User: A tryptophan on one of the target's helices stands out in this site. The target is a bacterial SRPBCC domain-containing protein, and the binder is an antibody Fv.

Target: MAEYDWSQFHVRMYYLAPLNEVFRRFSTAAGLQSFFIHHATHSSAEGVNRAADEIVQTGDRYHWVYVHSLEHGGTFERVEPDRLVCFTFGHMKVNVSFRDLGQATEVDLHQTNCAIVDPERVWQHVNCRSCWIYFMTNLRSVLAGGPDLRDHDHPNWNDSVSIGFDPESGPGVPRRPTA

Starting Fv: VH: QVQLPESGPRLVKPSETLSLTCSVSGELIFNYKPYWTWIRQHPGKGLEWIGNINYFEAYSYSPSLKTRLTISIDTSKNQFYLRLNSATAADTAVYYCARLELIYIGRGLRYYGIDVWGQGTTVTVSS VL: DIVMTQSPLSLPVTPGEPASISCRSSQSLVYSEGNNLLDWYLQKPGQSPQLLIYLASNRFSGVPDRFSGSGSGTYFTLKISRVEAEDVGVYYCMQNLGHRDTFGQGTKVEIK

Modelled complex:
């Protein structure tokens, strides 16, 4: 039988924008803040802060604050200008590659080291993939001069995607009596 | 039965790093639902939330401690850690690790409560 | 940050009588669908804290029905309908709005 590889996934999108502009959206603090991160700080391995519009380098560290004041840190493991941005993402890794198609920029986001057993598989593969699609679709809007699709006004609302059935009826959560 | 024993040095010198370990038993820490939490209680005072972290290493820190605080997680050892740099006498407290568990989900709400606490460990910061 | 203020800070009680503790937040704790994101904890002498009430009014598993929570917005109340000797300890309210939890300063309940 064909085997789907649950340990990884690709999200591939095409943007009507120059390659260098799309690359900077994934490789600068200001860029990431425009579609994905609420507040981003990037610094060298020695702790020297990068400017908000400065492209990160291999070995740089990130500190990201998400819309609900959750924070996350990691490392840019490999950066090749206009070609590749690779960063840690918890125990997982994300490789973002860029290709100029002349009329469009191709972005291929490849996440690896996803858990292959339930229930972590659902969250690390399906949920992360859905969230990347959401944010990368938001980038399409922003690059076209459209609105930022994220909801910044409701700090307890999730501005990413939730996957699966309502936990009131799902396994591994407290059950409620049926009405 | 989930248990959260705290361990680490009970005496810390001023300006040094306060470091504690929470060893989770009865459950894998590699779990998408809970946040793993540190809380402290100063002598004769109330509870103070320090911060939490999940298996994905997403975290939230108390603003008053944020500049000195690191919470980390090692899913292979089933442990999470507290590091508080530049300790002062004001950091003397009983330190608890705890599980912030998803206890209710309704329409538009994912709600967490602290349903399991460690026994606490006293850390004294003095010369 | 949201400040949580409890009253009274000390509450001497007689077994068999009711007790009431209030908690005030500096901001509304109302969330979608009218849920109030407030919890109550009890720390008995020599023990770790334990969850009593979540979402302002729901008793956590194993909590006796003499405990009840009420309130909305910025003002909340924990009631013990008939205090028992085992109910002594420090009661804390905690706001759970956003990812920055904060506790009230505590109410010490003790036998007169």
């Amino acid at each position: 039988m064909a085997e789907y590889d649950w340990s990884q996934f690709h999200v591939r999108m095409y943007y009507l924008a120059p390659l260098n502009e799309v690359f900077r959206r994934f490789s600068t603090a200001a860029g990431l803040q425009s579609f994905f991160i609420h507040h981003a700080t990037h610094s060298s391995a020695e702790g020297v802060n990068r400017a908000a519009d400065e492209i990160v380098q291999t070995g740089d560290r990130y500190h990201w604050v998400y819309v609900h004041s959750l924070e996350h840190g990691g490392t840019f493991e490999r950066v090749e200008p206009d070609r590749l941005v690779c960063f840690t993402f918890g125990h997982m890794k994300v490789n973002v590659s860029f290709r100029d198609l002349g009329q469009a920029t191709e972005v291929d986001l490849h996440q690896t080291n996803c858990a292959i057993v339930d229930p972590e598989r659902v969250w690390q593969h399906v949920n992360c993939r859905s969230c990347w699609i959401y944010f990368m679709t938001n980038l399409r809007s922003v690059l076209a001069g459209g609105p930022d699709l994220r909801d910044h006004d409701h700090p307890n609302w999730n501005d990413s995607v939730s996957i699966g059935f309502d936990p009131e009826s799902g396994p591994g959560v407290p059950r409620r009596p049926t009405a | 039965q989930v248990q959260l024993p705290e361990s680490g040095p009970r005496l810390v010198k001023p300006s040094e790093t306060l470091s504690l370990t929470c060893s989770v038993s009865g459950e894998l820490i590699f779990n998408y639902k809970p946040y793993w939490t540190w809380i402290r209680q100063h002598p004769g005072k109330g509870l103070e939330w320090i911060g939490n972290i999940n298996y994905f290493e997403a975290y939230s820190y108390s603003p008053s401690l944020k500049t000195r605080l690191t919470i980390s997680i090692d899913t292979s050892k089933n442990q999470f850690y507290l590091r508080l740099n530049s300790a002062t006498a004001a950091d003397t407290a009983v330190y608890y690790c705890a599980r912030l568990e998803l206890i209710y989900i309704g329409r538009g709400l994912r709600y967490y409560g602290i349903d399991v606490w460690g026994q606490g460990t006293t850390v004294t910061v003095s010369s | 940050d949201i400040v949580m203020t409890q009253s009274p800070l000390s509450l001497p009680v007689t077994p068999g009588e009711p007790a009431s503790i209030s908690c005030r937040s500096s901001q509304s704790l109302v969330y979608s669908e009218g849920n109030n994101l407030l919890d109550w904890y009890l720390q008995k002498p020599g023990q770790s804290p334990q969850l009593l009430i979540y979402l302002a009014s729901n008793r956590f598993s194993g909590v006796p029905d003499r405990f009840s929570g009420s309130g909305s917005g910025t003002y909340f109340t924990l009631k013990i309908s008939r205090v028992e000797a085992e109910d002594v300890g420090v009661y804390y309210c905690m706001q759970n709005l956003g990812h920055r939890d904060t506790f009230g300063q505590g109410t010490k309940v003790e036998i007169k």

What holds them together?

Expert: That tryptophan, Trp123, meets heavy-chain Tyr32, while the second heavy-chain loop lies along target Glu71 and His72 and the light chain reaches Leu70, Asn156 and Trp157. All structures and outcomes here are model predictions, with no binding measured. Numbering runs sequentially along each chain, and residues without a chain label are the target's.

User: What do heavy-chain Ile105Tyr and light-chain Leu97His do?

Expert: The isoleucine grazes Pro167, Glu168 and Arg176, and the leucine packs against Asn156. The pair is predicted to be harmful, so the starting design remains the current lead. The pose shifts and neither replacement keeps a steady contact, so lost packing may be the cost.

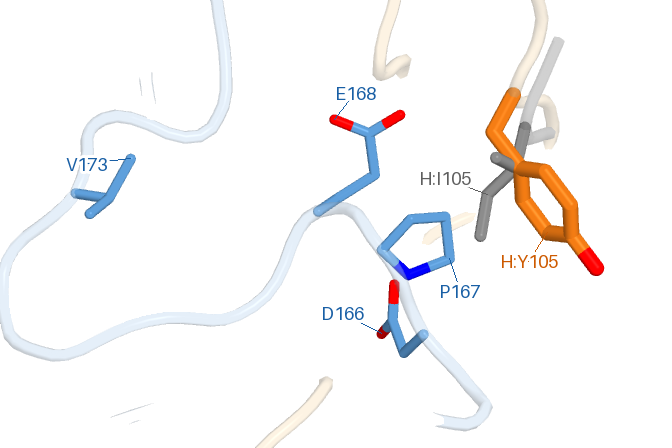
Heavy-chain Ile105Tyr near Asp166, Pro167, Glu168 and Val173, with the old side chain gray, the new one orange and target residues blue. The close-ups each come from a single predicted structure, whose polar contacts are dashed; the description keeps to bonds found in a majority of the models.

User: How about heavy-chain Tyr104Pro with light-chain Ser32Pro and Gly98His?

Expert: The tyrosine brushes Glu168, Pro174 and Arg176; the other two have no steady partner. Computed binding goes up, and all three swaps enter the current lead. In a shifted pose, light-chain Pro32 rests on Trp157, and light-chain His98 hydrogen-bonds to Asn156 and makes a backbone hydrogen bond with Ser69. These gains probably outweigh light-chain Leu97 leaving Asn156. Heavy-chain Pro104 holds nothing steadily.

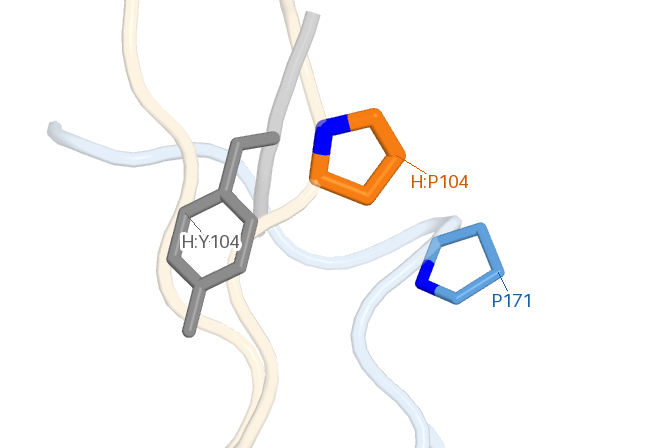
Heavy-chain Tyr104Pro near Pro171, with the old binder laid onto the new pose.

User: And heavy-chain Pro104Asn with Arg107Gly?

Expert: The proline has no steady contact, and the arginine only skims Pro167. This variant is predicted to be neutral and is not kept. The pose moves, with the asparagine grazing Glu168 and the glycine Arg176, apparently trading one marginal arrangement for another.

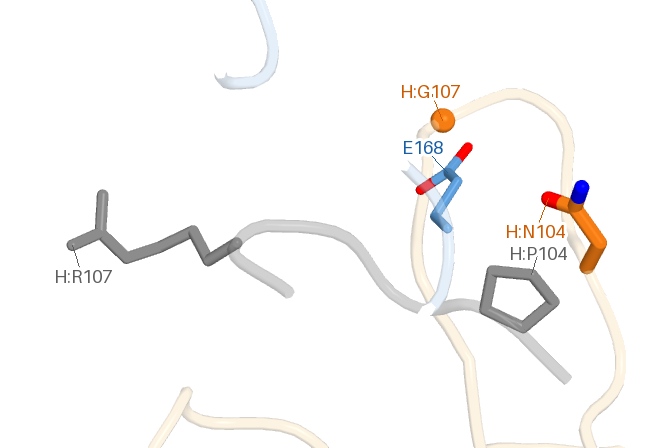
Heavy-chain Arg107Gly and Pro104Asn near Glu168, with the old binder laid onto the new pose.

User: What about heavy-chain Ser60Phe and Gly106Leu?

Expert: The serine lightly touches Ser69, and the glycine has no regular partner. The variant is much less likely to bind, by the model. The phenylalanine packs on Ser69 and Leu70, while the leucine finds nothing. Added bulk may displace the Fv, since hydrogen bonds from heavy-chain Tyr32 to Glu120 and light-chain His98 to Asn156 disappear.

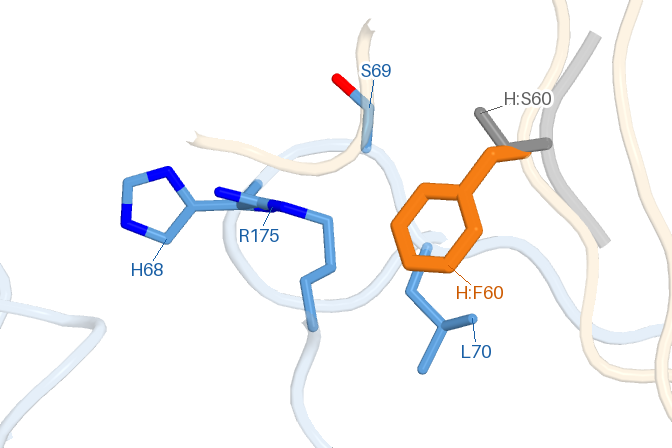
Heavy-chain Ser60Phe near His68, Ser69, Leu70 and Arg175.

User: Suppose heavy-chain Pro104Tyr comes with Gly108Phe?

Expert: The proline makes no steady contact; the glycine shares a backbone hydrogen bond with Pro167. Together the swaps are predicted to be beneficial, and both join the current lead. The pose adjusts, the restored tyrosine packs on Phe165, and the phenylalanine covers Ile163 and Gly164. Heavy-chain Arg107 also packs on Phe165 and pairs with its backbone. The rings plausibly suit this largely nonpolar target loop.

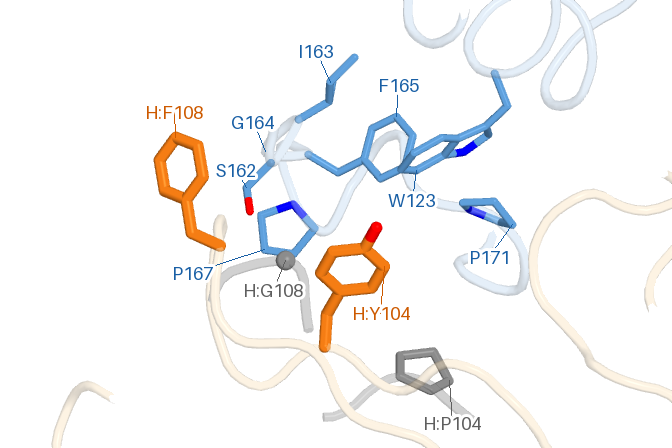
Heavy-chain Gly108Phe and Pro104Tyr with Trp123, Ser162, Ile163, Gly164, Phe165, Pro167 and Pro171.

User: How do heavy-chain Phe56Tyr and light-chain Pro32Asn fare?

Expert: The phenylalanine packs on Met92 and makes a backbone hydrogen bond with His72, and the proline sits on Trp157. Computed binding goes down. The tyrosine keeps that bond, packs on Phe89 instead and bonds to Gly90's backbone, but the asparagine hardly reaches Trp157. Despite gains elsewhere, adding polarity beside either nonpolar surface may be costly.

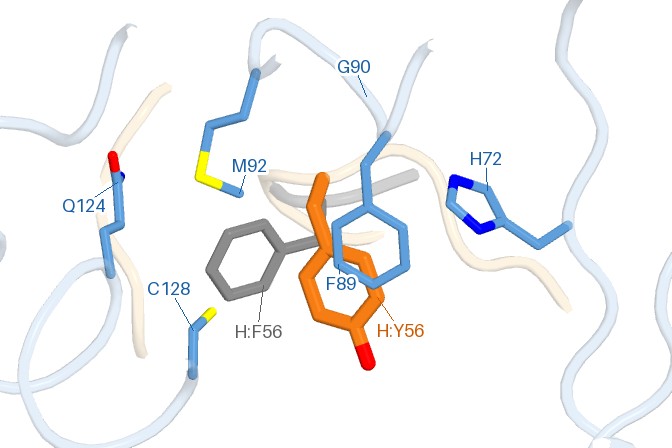
Heavy-chain Phe56Tyr with His72, Phe89, Gly90, Met92, Gln124 and Cys128.

User: What happens with heavy-chain Phe30Thr and light-chain Tyr31Asp?

Expert: The phenylalanine lies against Ala115 and Glu120, the tyrosine against Asn156. The change is predicted to be very harmful. As the pose shifts, the threonine merely grazes Glu120 and the aspartate has no steady contact. Short polar side chains probably cannot cover what the rings do.

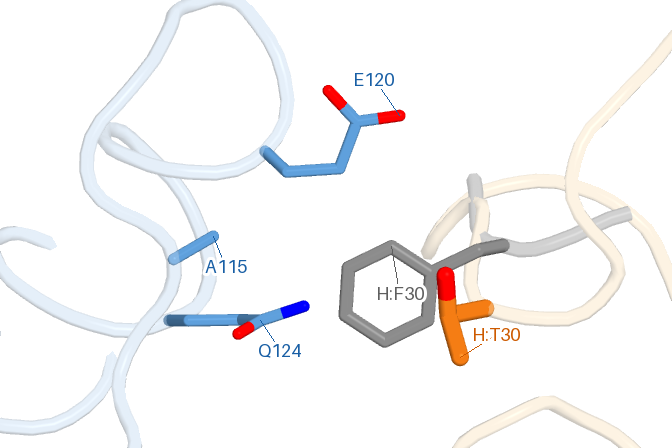
Heavy-chain Phe30Thr near Ala115, Glu120 and Gln124.

User: And heavy-chain Phe56Thr with light-chain His99Ser?

Expert: The phenylalanine engages Met92 and His72, and the histidine packs on Leu70. Computed binding drops sharply. The pose changes, and the threonine makes the same contacts as tyrosine does there, again without Met92. The serine scarcely touches Leu70. Reduced cover of these two hydrophobic target residues is a likely reason.

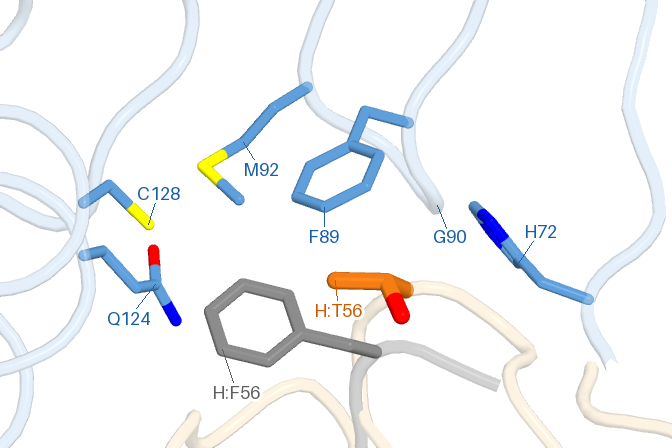
Heavy-chain Phe56Thr with His72, Phe89, Gly90, Met92, Gln124 and Cys128.

User: What follows from heavy-chain Tyr32Val and Lys33Glu?

Expert: The tyrosine packs on Pro119 and Trp123, while the lysine brushes Pro171 and Gly172. This pair is predicted to be strongly deleterious. In the altered pose, the valine meets Glu120 instead and heavy-chain Phe30 loses Ala115. The glutamate forms a salt bridge with Arg175, which seemingly cannot replace the packing on the helix.

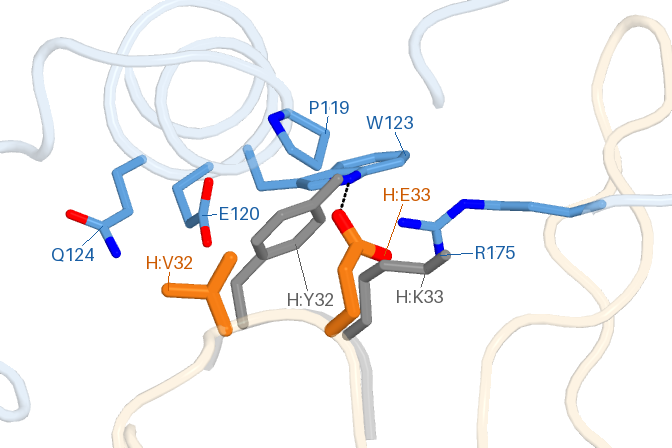
Heavy-chain Tyr32Val and Lys33Glu with Pro119, Glu120, Trp123, Gln124 and Arg175, the old binder laid onto the new pose.

User: How about heavy-chain Glu57Gly and light-chain His99Tyr?

Expert: The glutamate skims Glu71, His72 and Gly90; the histidine rests on Leu70. The variant is more likely to bind, by the model, and becomes the current lead. The tyrosine spans His68 and Leu70, while heavy-chain Phe108 gains Ser162 and heavy-chain Leu109 gains Trp123. The glycine makes only light contact. The larger ring may help, as may removing a negative charge near Glu71.

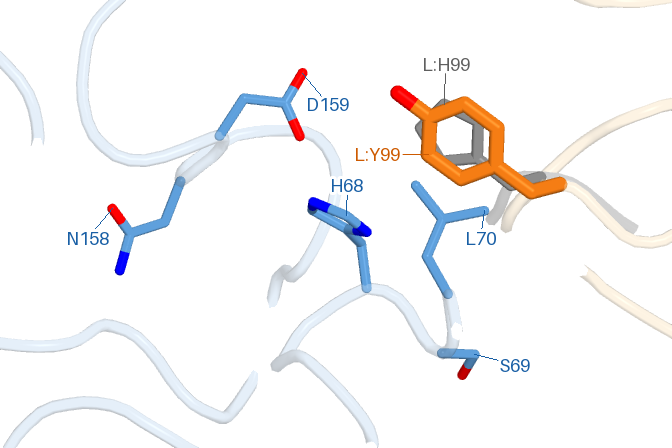
Light-chain His99Tyr with His68, Ser69, Leu70, Asn158 and Asp159.

User: What of heavy-chain Phe30Gln, Lys33Thr and Leu109Phe?

Expert: The phenylalanine covers His91, Ala115 and Glu120, the lysine has no steady partner, and the leucine packs on Trp123. Computed binding falls steeply. The threonine reaches Trp123, but the other two replacements hold nothing. The shifted pose adds some third-loop contacts while heavy-chain Tyr32, Tyr35 and Tyr55 each lose one, suggesting that the established interface is loosened.

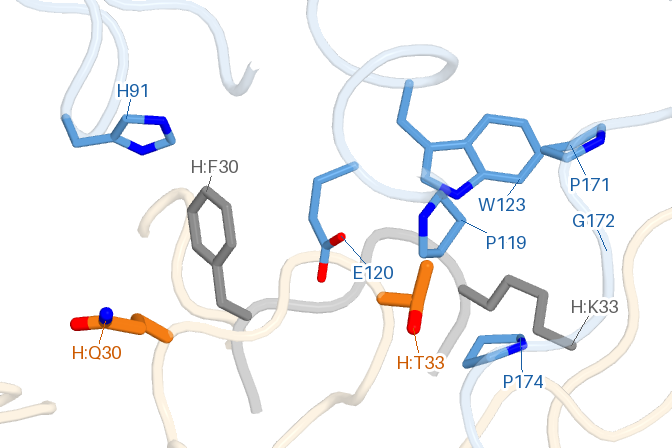
Heavy-chain Lys33Thr and Phe30Gln with His91, Pro119, Glu120, Trp123, Pro171, Gly172 and Pro174.

User: And heavy-chain Gly106Asp with Arg107Pro?

Expert: The glycine grazes Phe165 and Pro167. The arginine packs on Gly164 and Phe165, pairing with the latter's backbone. The swaps are predicted to be deleterious. The aspartate only brushes Arg175 and the proline Trp157, while heavy-chain Tyr104 and Phe108 trade contacts for others in a shifted pose. Proline lacks a backbone NH, which could explain the lost pairing.

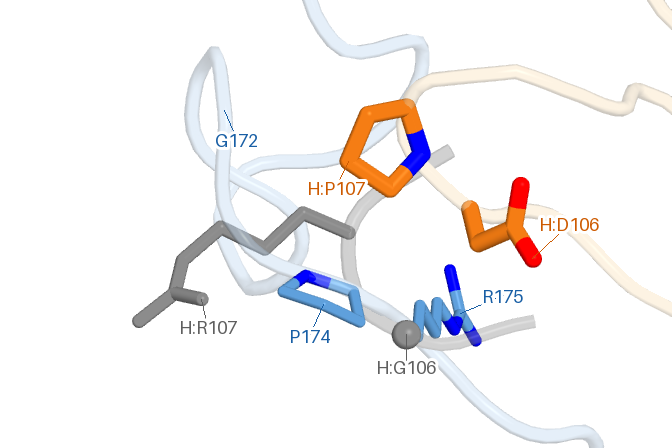
Heavy-chain Arg107Pro and Gly106Asp near Gly172, Pro174 and Arg175, with the old binder laid onto the new pose.

User: What do heavy-chain Phe30Val and Tyr104Pro do?

Expert: The phenylalanine contacts His91, Ala115 and Glu120, and the tyrosine Phe165. By the model, this variant is far less likely to bind. The valine just grazes Glu120, so being nonpolar seems insufficient there. The proline makes no steady contact. It also appears in an earlier lead, but here it displaces a tyrosine that has a firm partner.

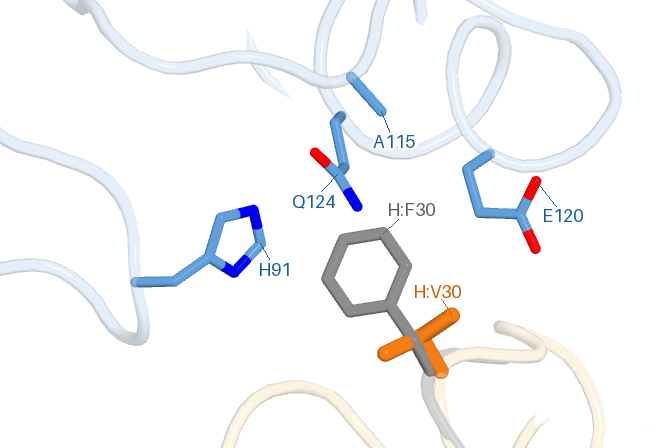
Heavy-chain Phe30Val near His91, Ala115, Glu120 and Gln124.

User: How do heavy-chain Ala58Tyr, Tyr59Asn and Leu109Trp fare?

Expert: The alanine brushes Glu71 and His72. The tyrosine packs on both, hydrogen-bonds to His63 and pairs with Glu71's backbone. The leucine meets Trp123. The combination is predicted to be highly harmful. The model cannot place the Fv reliably, so the new contacts are unknown; losing the tyrosine and crowding from the new rings are both possible causes.

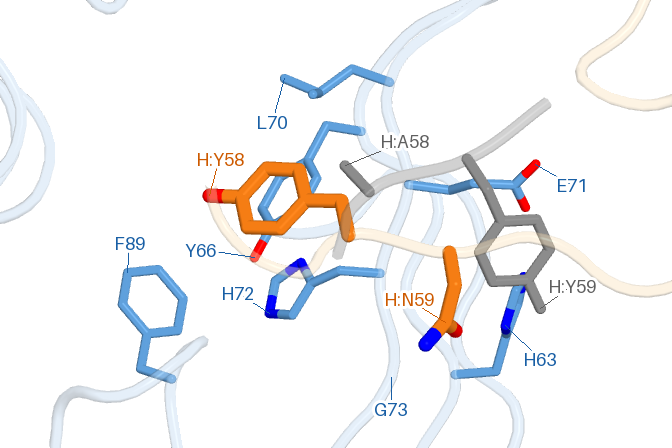
Heavy-chain Tyr59Asn and Ala58Tyr with His63, Tyr66, Leu70, Glu71, His72, Gly73 and Phe89.

User: What about heavy-chain Phe108Met and light-chain Tyr99Phe?

Expert: The phenylalanine covers Ser162, Ile163 and Gly164, and the tyrosine His68 and Leu70. Computed binding goes down. The pose shifts, the methionine only skims Asp159 and Ser162, and the new phenylalanine has no steady contact. Heavy-chain Arg107 also loses Gly164 and Phe165. The flat ring or the hydroxyl may help seat the Fv, though their effects cannot be separated.

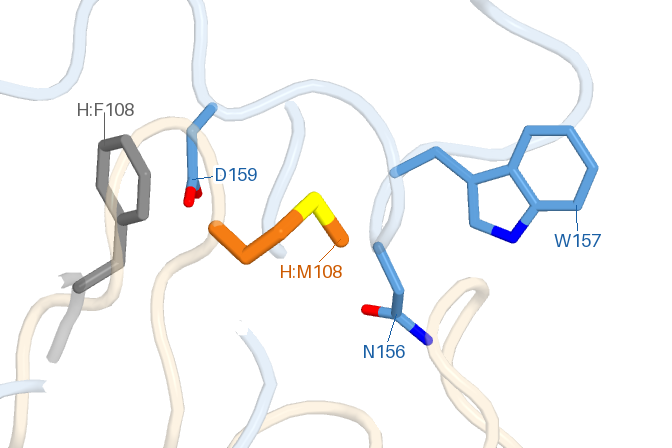
Heavy-chain Phe108Met near Asn156, Trp157 and Asp159, with the old binder laid onto the new pose.

User: Which design comes out best overall?

Expert: The one carrying heavy-chain Glu57Gly and Gly108Phe with light-chain Ser32Pro, Gly98His and His99Tyr. Its modelled interface is confident, and it is predicted to be far more likely to bind than the start.

Final Fv: VH: QVQLPESGPRLVKPSETLSLTCSVSGELIFNYKPYWTWIRQHPGKGLEWIGNINYFGAYSYSPSLKTRLTISIDTSKNQFYLRLNSATAADTAVYYCARLELIYIGRFLRYYGIDVWGQGTTVTVSS VL: DIVMTQSPLSLPVTPGEPASISCRSSQSLVYPEGNNLLDWYLQKPGQSPQLLIYLASNRFSGVPDRFSGSGSGTYFTLKISRVEAEDVGVYYCMQNLHYRDTFGQGTKVEIK

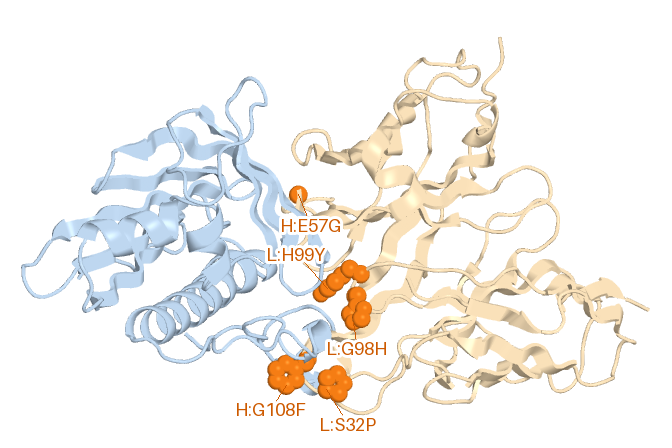
The whole final complex, with the target pale blue, the binder pale orange and side chains that differ from the start as orange spheres.

User: So what does this target want?

Expert: The predictions favor broad aromatic packing, though every swap comes in company, leaving individual credit uncertain. On the heavy chain, that means Phe30 against target His91, Ala115 and Glu120, Tyr32 against target Pro119 and Trp123, and Phe56 against target Phe89 and Met92. Heavy-chain Tyr59 pairs with the strand at Glu71, which also forms a salt bridge with heavy-chain Lys66.

The target loop from Ser162 to Phe165 suits rings at heavy-chain 104 and 108, with heavy-chain Arg107 supplying a backbone hydrogen bond. Heavy-chain Leu109 adds packing on Trp123. On the light chain, the model favors Pro32 on target Trp157 and Tyr99 across target His68 and Leu70.

The predictions argue against smaller or more polar replacements for the contacting rings, proline at heavy-chain 107, and added bulk at heavy-chain 60 and 106 together. A new contact, even a salt bridge, seems a poor trade when established packing is lost.